User: The target is thioredoxin-disulfide reductase from unclassified Candidatus Bathyarchaeota.

Target sequence: MASDPYDVIVIGGGPAGLTSAIYTARANLKTLVLTGQFPGGQIAFTFHVDNYPGFPETITGPELSGRMRKQAERFDAEFLEEEATAVDFSPTPLKVNVGDTEYEARAVIVATGSLNKKLGLESEDRLMGRGVFVCATCDALLYEGKKVVVVGGGDSAVQEALDLAKFAREVVVVHRQDKLTACMCLKQRASENERIRFLWNTVVQDILGESRVEGVRLKNSETGKEWTMESDGVLLAIGWVPNTSLFRGQLDMDENGYIVSPSGVETSVKGVFVAGDLNDTKYRQLVTACGSGCMAALEAERYLDVLKSG

Starting minibinder: MSKALRAMTPKGRRRVYHKEALEIEADRYRELLQIEARRGMITKEQGKEKMAKFIYHFKDLYNL

Predicted starting complex, target first:
């Protein structure tokens, strides 16, 4: 028979998961964190974190992630740098698999985050980090005096374009429709910015360059006209995909793959909680992810207290 | 998948992926720091220190 189950298994090693682990471990709950292949999540690739309270001087994302992990480890949280490969939330204890190894938990916190929606091009993957990017404010200085394509037309895309326009020589917003879906305020600010241009009814068919982005191949969907345009970068701003495929058939999800959580913490399965970007379509900040992780941990602790008294 | 990579353990394959990620990120950060130095936002020596801190903590995080 397997060893005693964990009190809490945290699936996800980003800021939400790390914060959850700090709180559950401090509550003297036996805690395992499955971090996946990239402990620390997306913040591990951030050069400078300037917007997390408590650090008046810049800290690197890797250092901040490492500090959060050490904080959890101080309270005896256990870490496994592996991907969860399957879950079974139907029995008690709950089951989480890493390949052929089965782990059991009385509660599970899901903190797997979300991913930027992709165009689905080979060149997109090949050139990621070499001119294909997803965060204007992170990379803005790299594009000073340069020409950048922004793909999208919602609030996010327009805001990214405005942020880039502070540094770039020219920002070309490529949108598959004939008008922006962004709010009126953002539309007006973008239309008044002399560095921002729009290509309507246009899609990116390919991203050009061998070792870095050199341009894009475009197609106007109304005329069928195809052409290329030089560009030093391509910012993807077409939305987000929740990282929830592991939980399909185990947790209720909406049609877009977001876990159904009216409370923002609880899921369709008792003892399974959600944290981080899986519910935050508006803010998506480091500090809000941490707050969400804290809330999930507190609810998991409350749940386990009820079980113990029952 | 190459014969060498196929013979590698899962931990060994992760190490290769993390090294490749570091190369990409280091190239980006180096370019950024060079720009900041040219603009007088940091000194050349401050740039070297920032780069060293990033590399050290990235390697520590991923056991490289």
């Amino acid at each position: 028979m397997a060893s005693d189950p964990y009190d809490v298994i945290v699936i996800g090693g980003g800021p939400a998961g790390l914060t959850s682990a700090i709180y559950t471990a401090r509550a003297n709950l036996k805690t395992l964190v499955l971090t996946g292949q990239f402990p620390g999540g997306q913040i591990a690739f951030t050069f400078h974190v300037d917007n997390y309270p408590g650090f008046p001087e810049t800290i690197t994302g890797p250092e901040l992630s490492g500090r959060m992990r050490k904080q959890a480890e101080r309270f005896d949280a256990e870490f496994l740098e592996e991907e969860a490969t399957a879950v079974d939330f139907s029995p008690t204890p709950l089951k989480v698999n890493v390949g052929d190894t089965e782990y059991e938990a009385r509660a599970v916190i899901v903190a797997t985050g979300s991913l930027n929606k992709k165009l689905g091009l080979e060149s997109e993957d090949r050139l990621m980090g070499r001119g294909v990017f997803v965060c204007a404010t992170c990379d803005a200085l790299l594009y000073e005096g340069k020409k950048v394509v922004v793909v999208g037309g919602g609030d996010s895309a327009v805001q990214e374009a405005l942020d880039l326009a502070k540094f770039a020589r020219e920002v070309v917003v490529v949108h598959r429709q004939d008008k922006l879906t962004a709010c009126m305020c953002l539309k007006q600010r973008a239309s008044e910015n002399e560095r921002i241009r729009f290509l309507w009814n246009t899609v990116v068919q390919d991203i050009l360059g061998e070792s870095r982005v050199e341009g894009v191949r475009l197609k106007n969907s109304e005329t069928g006209k195809e052409w290329t345009m030089e560009s030093d970068g391509v910012l993807l701003a077409i939305g987000w995909v929740p990282n929830t495929s592991l939980f399909r058939g185990q947790l209720d999800m909406d049609e877009n793959g977001y876990i159904v959580s009216p409370s923002g913490v609880e899921t369709s399965v008792k003892g399974v909680f959600v944290a981080g970007d899986l519910n935050d379509t508006k803010y998506r900040q480091l500090v809000t992810a941490c707050g969400s992780g804290c809330m999930a941990a507190l609810e998991a602790e409350r749940y386990l207290d009820v079980l113990k008294s029952g | 998948m190459s014969k060498a990579l196929r013979a590698m353990t899962p931990k060994g394959r992760r190490r290769v992926y993390h090294k490749e990620a570091l190369e990409i990120e280091a190239d980006r950060y180096r370019e950024l720091l060079q720009i900041e130095a040219r603009r007088g936002m940091i000194t050349k020596e401050q740039g070297k220190e920032k780069m060293a801190k990033f590399i050290y903590h990235f390697k520590d995080l991923y056991n490289l």

Advisor: All structures and outcomes discussed here are computed predictions, untested by experiment.

User: The first design is M51L/H57F. Binder M51 has no steady target contact, while H57 lies against target P62 and E63, hydrogen-bonding to E63. Does the modelled complex tighten or loosen?

Advisor: It tightens in the model, making this the parent sequence for the next design. F57 keeps both neighbours without the hydrogen bond, and L51 makes no lasting contact. A nonpolar ring may suit the proline, though either change could be responsible.

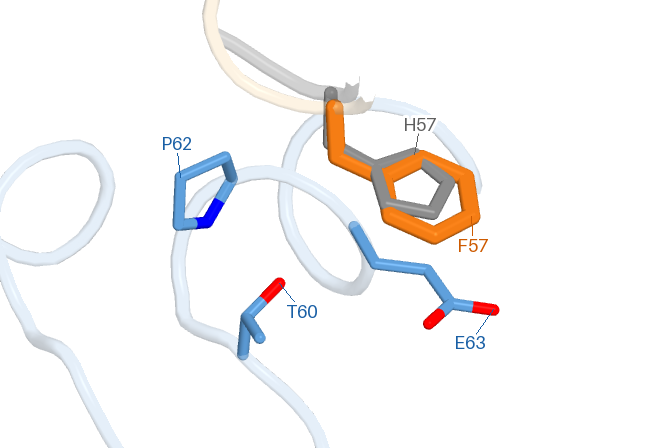
H57F near target T60, P62 and E63, with the old side chain gray, the new one orange and target residues blue. Dashes in these pictures mark polar contacts in a single prediction; the text follows the consensus of the predictions, so the two can differ.

User: Neither K3 in binder helix 1 nor E20 in helix 2 steadily touches the target. Does K3P/E20A improve predicted binding?

Advisor: Yes, and both changes join the parent sequence. Neither new residue engages the target, so contacts don't explain the gain. Proline near a helix's start and alanine within one may stabilize the binder's fold.

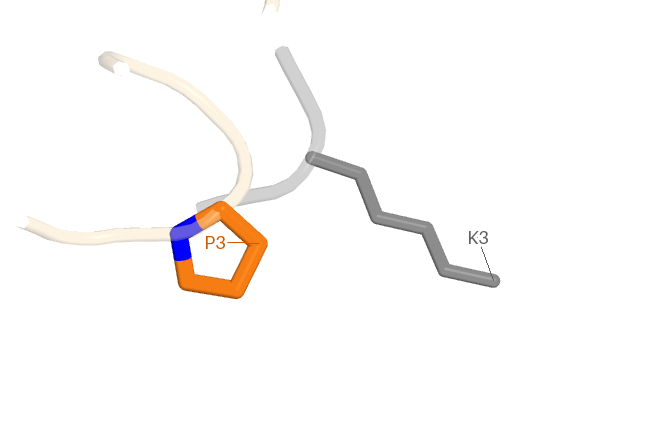
K3P, with no target residue close enough to draw.

User: In binder helix 3, F54 rests on target F47, T60 and P62, and F57 on P62 and E63. Is complex formation favoured or disfavoured by F54G/F57K?

Advisor: Strongly disfavoured in the prediction, so the parent sequence stays. The binder cannot be placed reliably. Losing both rings probably strips away nonpolar packing, and glycine may also weaken the helix.

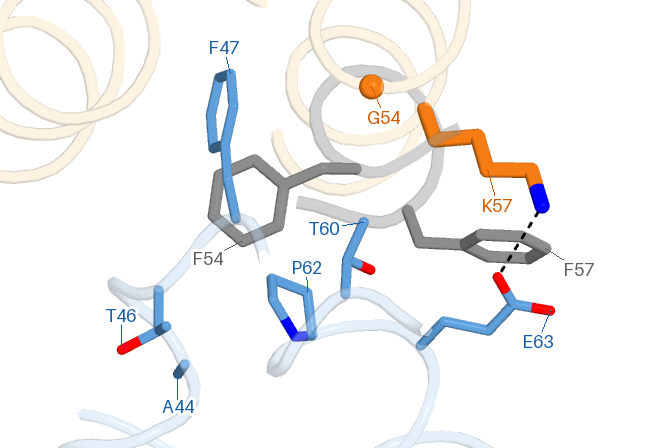
F54G/F57K near target F47, T60, P62 and E63.

User: K44E/F54W replaces that same F54, along with binder K44, which lacks a steady target partner. How does it bind compared with the parent sequence?

Advisor: It is predicted to bind about as well, and is not kept. W54 retains the old contacts, reaches target F45 and hydrogen-bonds to the T46 backbone, while E44 stays unengaged. The site seems to accommodate a larger ring, but extra contacts need not bring a gain.

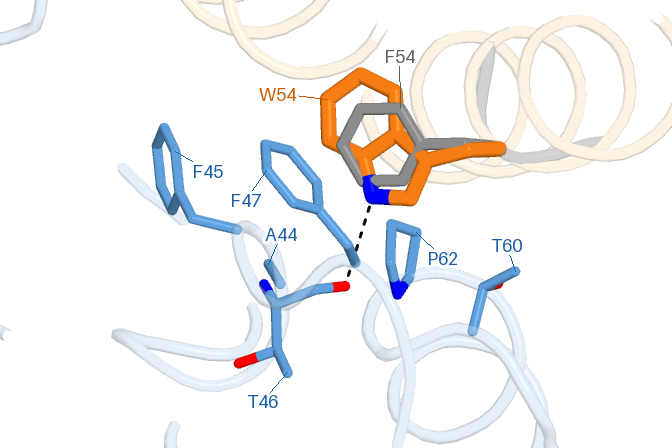
F54W near target F45, T46, F47, T60 and P62.

User: Binder Y29 touches target F47 and H48, hydrogen-bonding to the latter, and binder F58 sits against target F45 and P62. Should we expect improvement from Y29M/F58A?

Advisor: No, expect a large decline, so both changes are dropped. M29 keeps only F47, and A58 only P62. Binder R28 and L32 also lose F47, although L33 picks it up. Thinner cover over the target's aromatic rings is a likely cause.

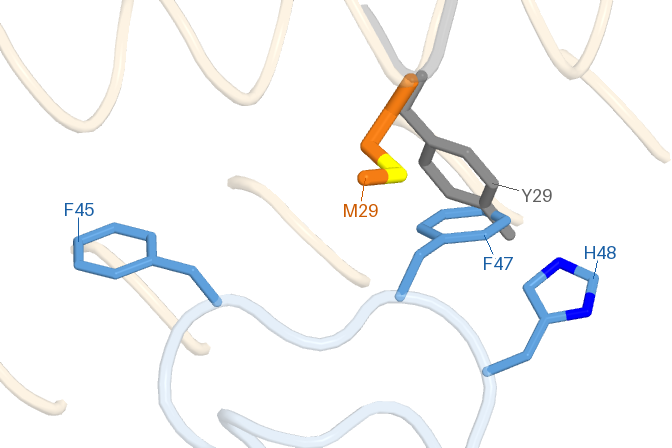
Y29M near target F45, F47 and H48.

User: Binder H18 touches target F38 and hydrogen-bonds to the Q37 backbone, while F57 meets target P62 and E63. Does H18R/F57D tighten or loosen the modelled complex?

Advisor: It tightens the modelled complex and becomes the parent sequence. R18 keeps the histidine's contacts and adds a salt bridge to target E81. D57 keeps both neighbours and hydrogen-bonds to target T60. Binder Y17 and A21 also gain contact with target Q37 and F38, respectively. Together these additions may outweigh the repulsion between D57 and E63.

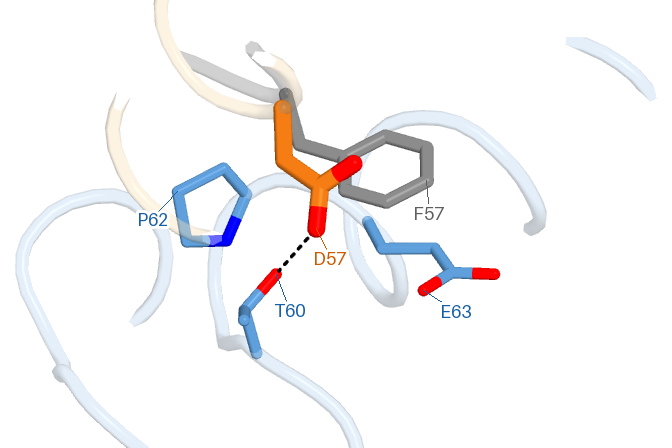
F57D near target T60, P62 and E63.

User: Binder D27 only grazes target R130, and F58 covers target F45 and P62. Does D27Q/F58V improve predicted binding?

Advisor: No, it's roughly neutral, and the parent sequence stands. Q27 has no steady contact, while V58 holds both partners. Binder F54 and Y62 now also reach target F45, though binder E31 loses target L142 and K146. A smaller hydrophobic residue may suffice at 58 when its neighbours share the packing.

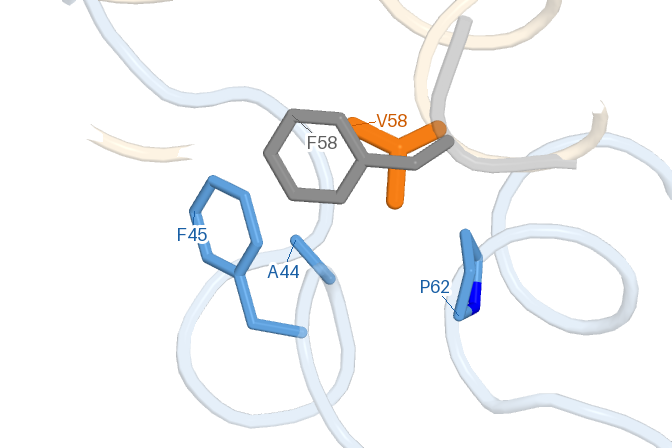
F58V near target A44, F45 and P62.

User: Binder Y17 leans on target Q37, and F54 now sits on target F47 and P62. Does Y17K/F54W favour or disfavour complex formation?

Advisor: Neither; predicted formation is essentially unaffected, and the changes are left out. K17 just brushes target Q37 and F38. W54 adds target F45, T60 and the T46 backbone hydrogen bond, while binder E31 loses its salt bridge to target K146. Again, tryptophan appears tolerated without clear benefit.

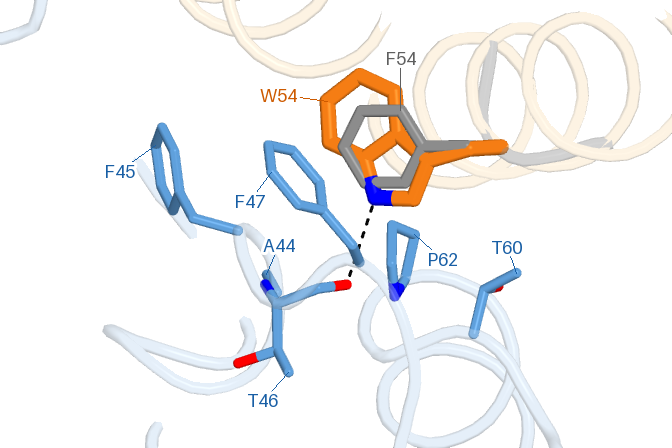
F54W among target A44, F45, T46, F47, T60 and P62.

User: Binder Y29 now touches only target F47. Binder Y62 contacts target F38 and P39, hydrogen-bonding to the P39 backbone. How does Y29I/Y62F compare with the parent sequence?

Advisor: It is predicted to bind more weakly and is set aside. I29 still meets F47, but binder R28 loses target F47 and G129. F62 keeps its packing and adds target A44, yet has no hydroxyl for the hydrogen bond. Either that missing bond or the disturbance around F47 could account for the decline.

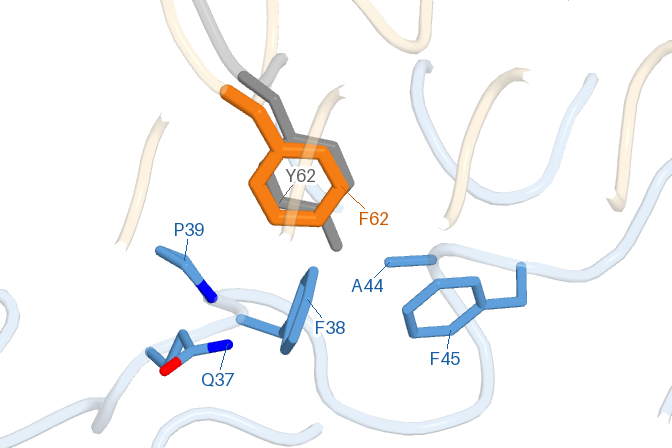
Y62F near target F38, P39 and A44.

User: Binder R39 touches target L141 and forms a salt bridge with E144. Binder D57 lies by target P62 and E63 and hydrogen-bonds to T60. Should R39K/D57N improve the binder?

Advisor: No, expect a decline; the parent sequence is retained. K39 preserves both of the arginine's interactions. N57 removes the repulsion with E63 but loses the T60 hydrogen bond. That bond may matter more than the repulsion, although a cost from lysine cannot be excluded.

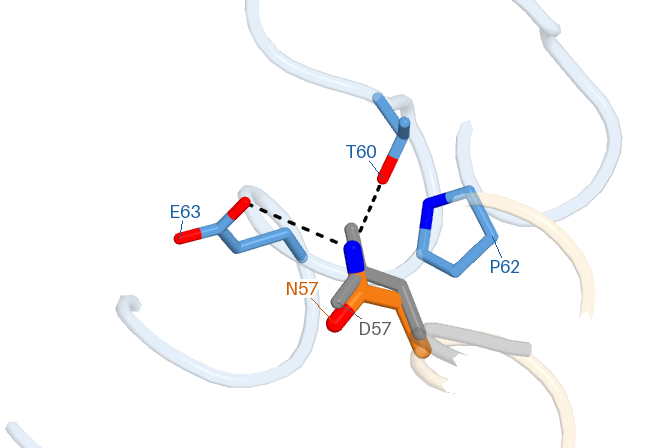
D57N near target T60, P62 and E63.

User: Binder E25 rests against target F45, and F54 against target F47 and P62. In the model, does E25K/F54K tighten or loosen the complex?

Advisor: It greatly loosens the modelled complex and is discarded. No dependable bound arrangement emerges, so the new contacts are unknown. Lysine at 54 would put a charge on a nonpolar patch, and reversing the charge at 25 may add to the cost.

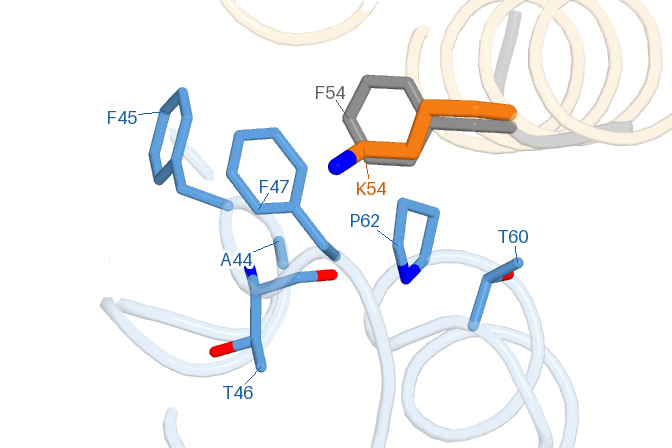
F54K near target F45, F47, T60 and P62.

User: Binder F58 contacts target F45 and P62, while binder D60 forms a salt bridge with target K70. Does F58Q/D60W improve binding?

Advisor: No, predicted binding is far worse, and neither change is kept. Q58 retains both partners and hydrogen-bonds to the target's A44 backbone. W60 lies against target G66 and K70 without the salt bridge. The new contacts probably cannot repay the loss of a charge pair and the placement of a polar amide among hydrophobic groups.

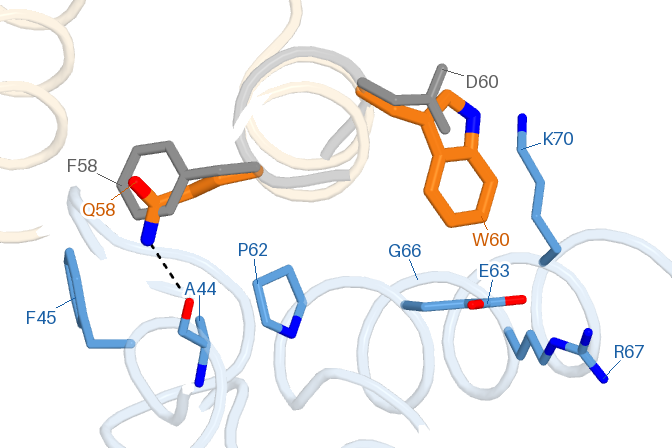
F58Q/D60W near target A44, F45, P62, G66 and K70.

User: Binder R28 touches target F47 and G129 and pairs its charge with D139. Its neighbour Y29 also meets F47. Is complex formation favoured or disfavoured by R28L/Y29A?

Advisor: Disfavoured, the model predicts, leaving the parent sequence in place. L28 only skims target G129 and L142, and the salt bridge is gone. A29 still touches F47, which loses binder L32 and gains L33. The lost charge pair and smaller side chains may both contribute.

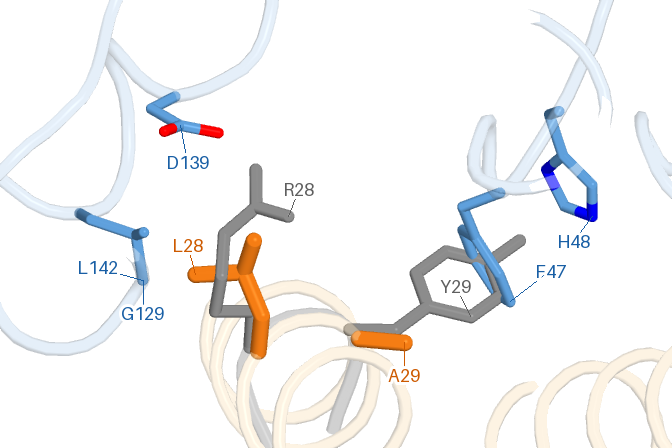
R28L/Y29A near target F47, G129, D139 and L142.

User: Binder R18 engages target Q37, F38 and E81, and D57 engages target T60, P62 and E63. How does R18H/D57E bind relative to the parent sequence?

Advisor: It is predicted to bind much more weakly, so it is not adopted. H18 keeps Q37 and F38 but lacks the E81 salt bridge. E57 loses the T60 hydrogen bond while staying near E63, which plausibly leaves repulsion with little to offset it.

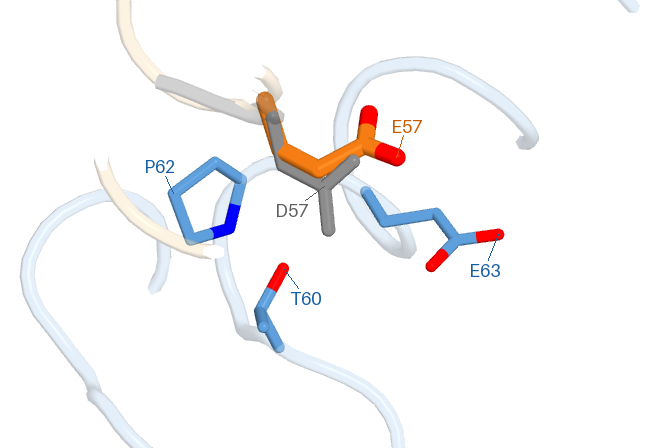
D57E near target T60, P62 and E63.

User: R18W/Y29F replaces the same R18, along with binder Y29 on target F47. Should we expect an improvement?

Advisor: No, expect a steep decline, with the parent sequence unchanged. W18 keeps target F38 but loses both the Q37 backbone hydrogen bond and the E81 salt bridge. F29 touches target F47 and H48. The polar losses at 18 seem the likelier cause, though the pair doesn't isolate them.

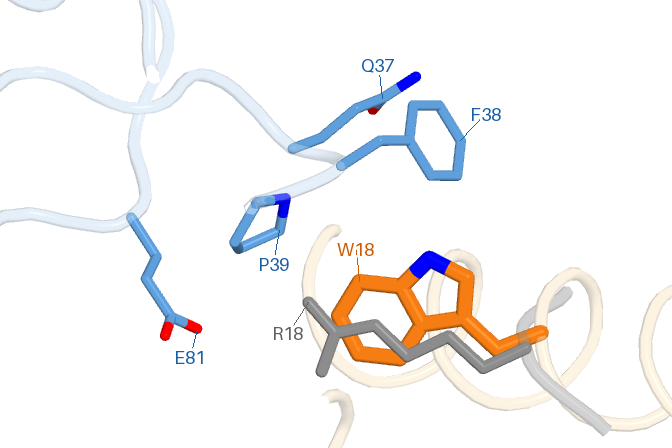
R18W near target Q37, F38, P39 and E81.

User: Which design is best overall, and what does this target want from a binder?

Advisor: The best carries K3P/H18R/E20A/M51L/H57D. It is predicted to bind far better than the start, with a confidently modelled interface.

Final sequence: MSPALRAMTPKGRRRVYRKAALEIEADRYRELLQIEARRGMITKEQGKEKLAKFIYDFKDLYNL

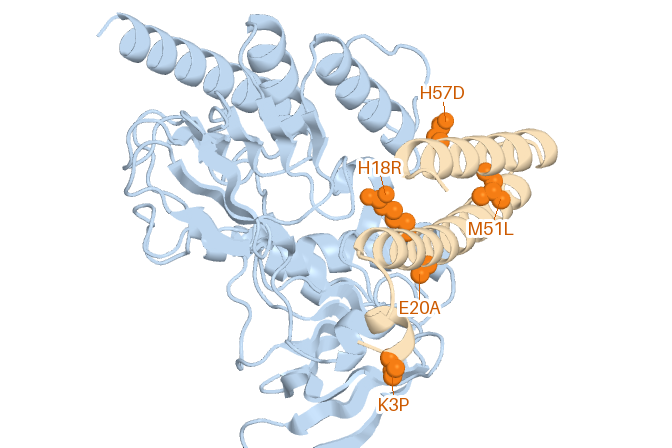
The final complex, with the target pale blue, the binder pale orange and side chains that differ from the start as orange spheres.

The predictions favour hydrophobic cover from binder helices 2 and 3 over target F45, F47 and P62. That means tyrosine at 29, phenylalanine or tryptophan at 54, and phenylalanine or valine at 58. Binder L32 and I35 cover target L141 and L142, though neither is varied here.

Around this core, they favour matched polar partners: binder R18 with target E81, R28 with D139, D57 with T60, D60 with K70, and the Y62 hydroxyl with the P39 backbone.

Because the changes come in pairs, these individual preferences are inferences. With that caution, the predictions argue against glycine or lysine at 54, alanine or glutamine at 58, replacing Y29, and trading the salt bridges at 18, 28 or 60 for hydrophobic bulk.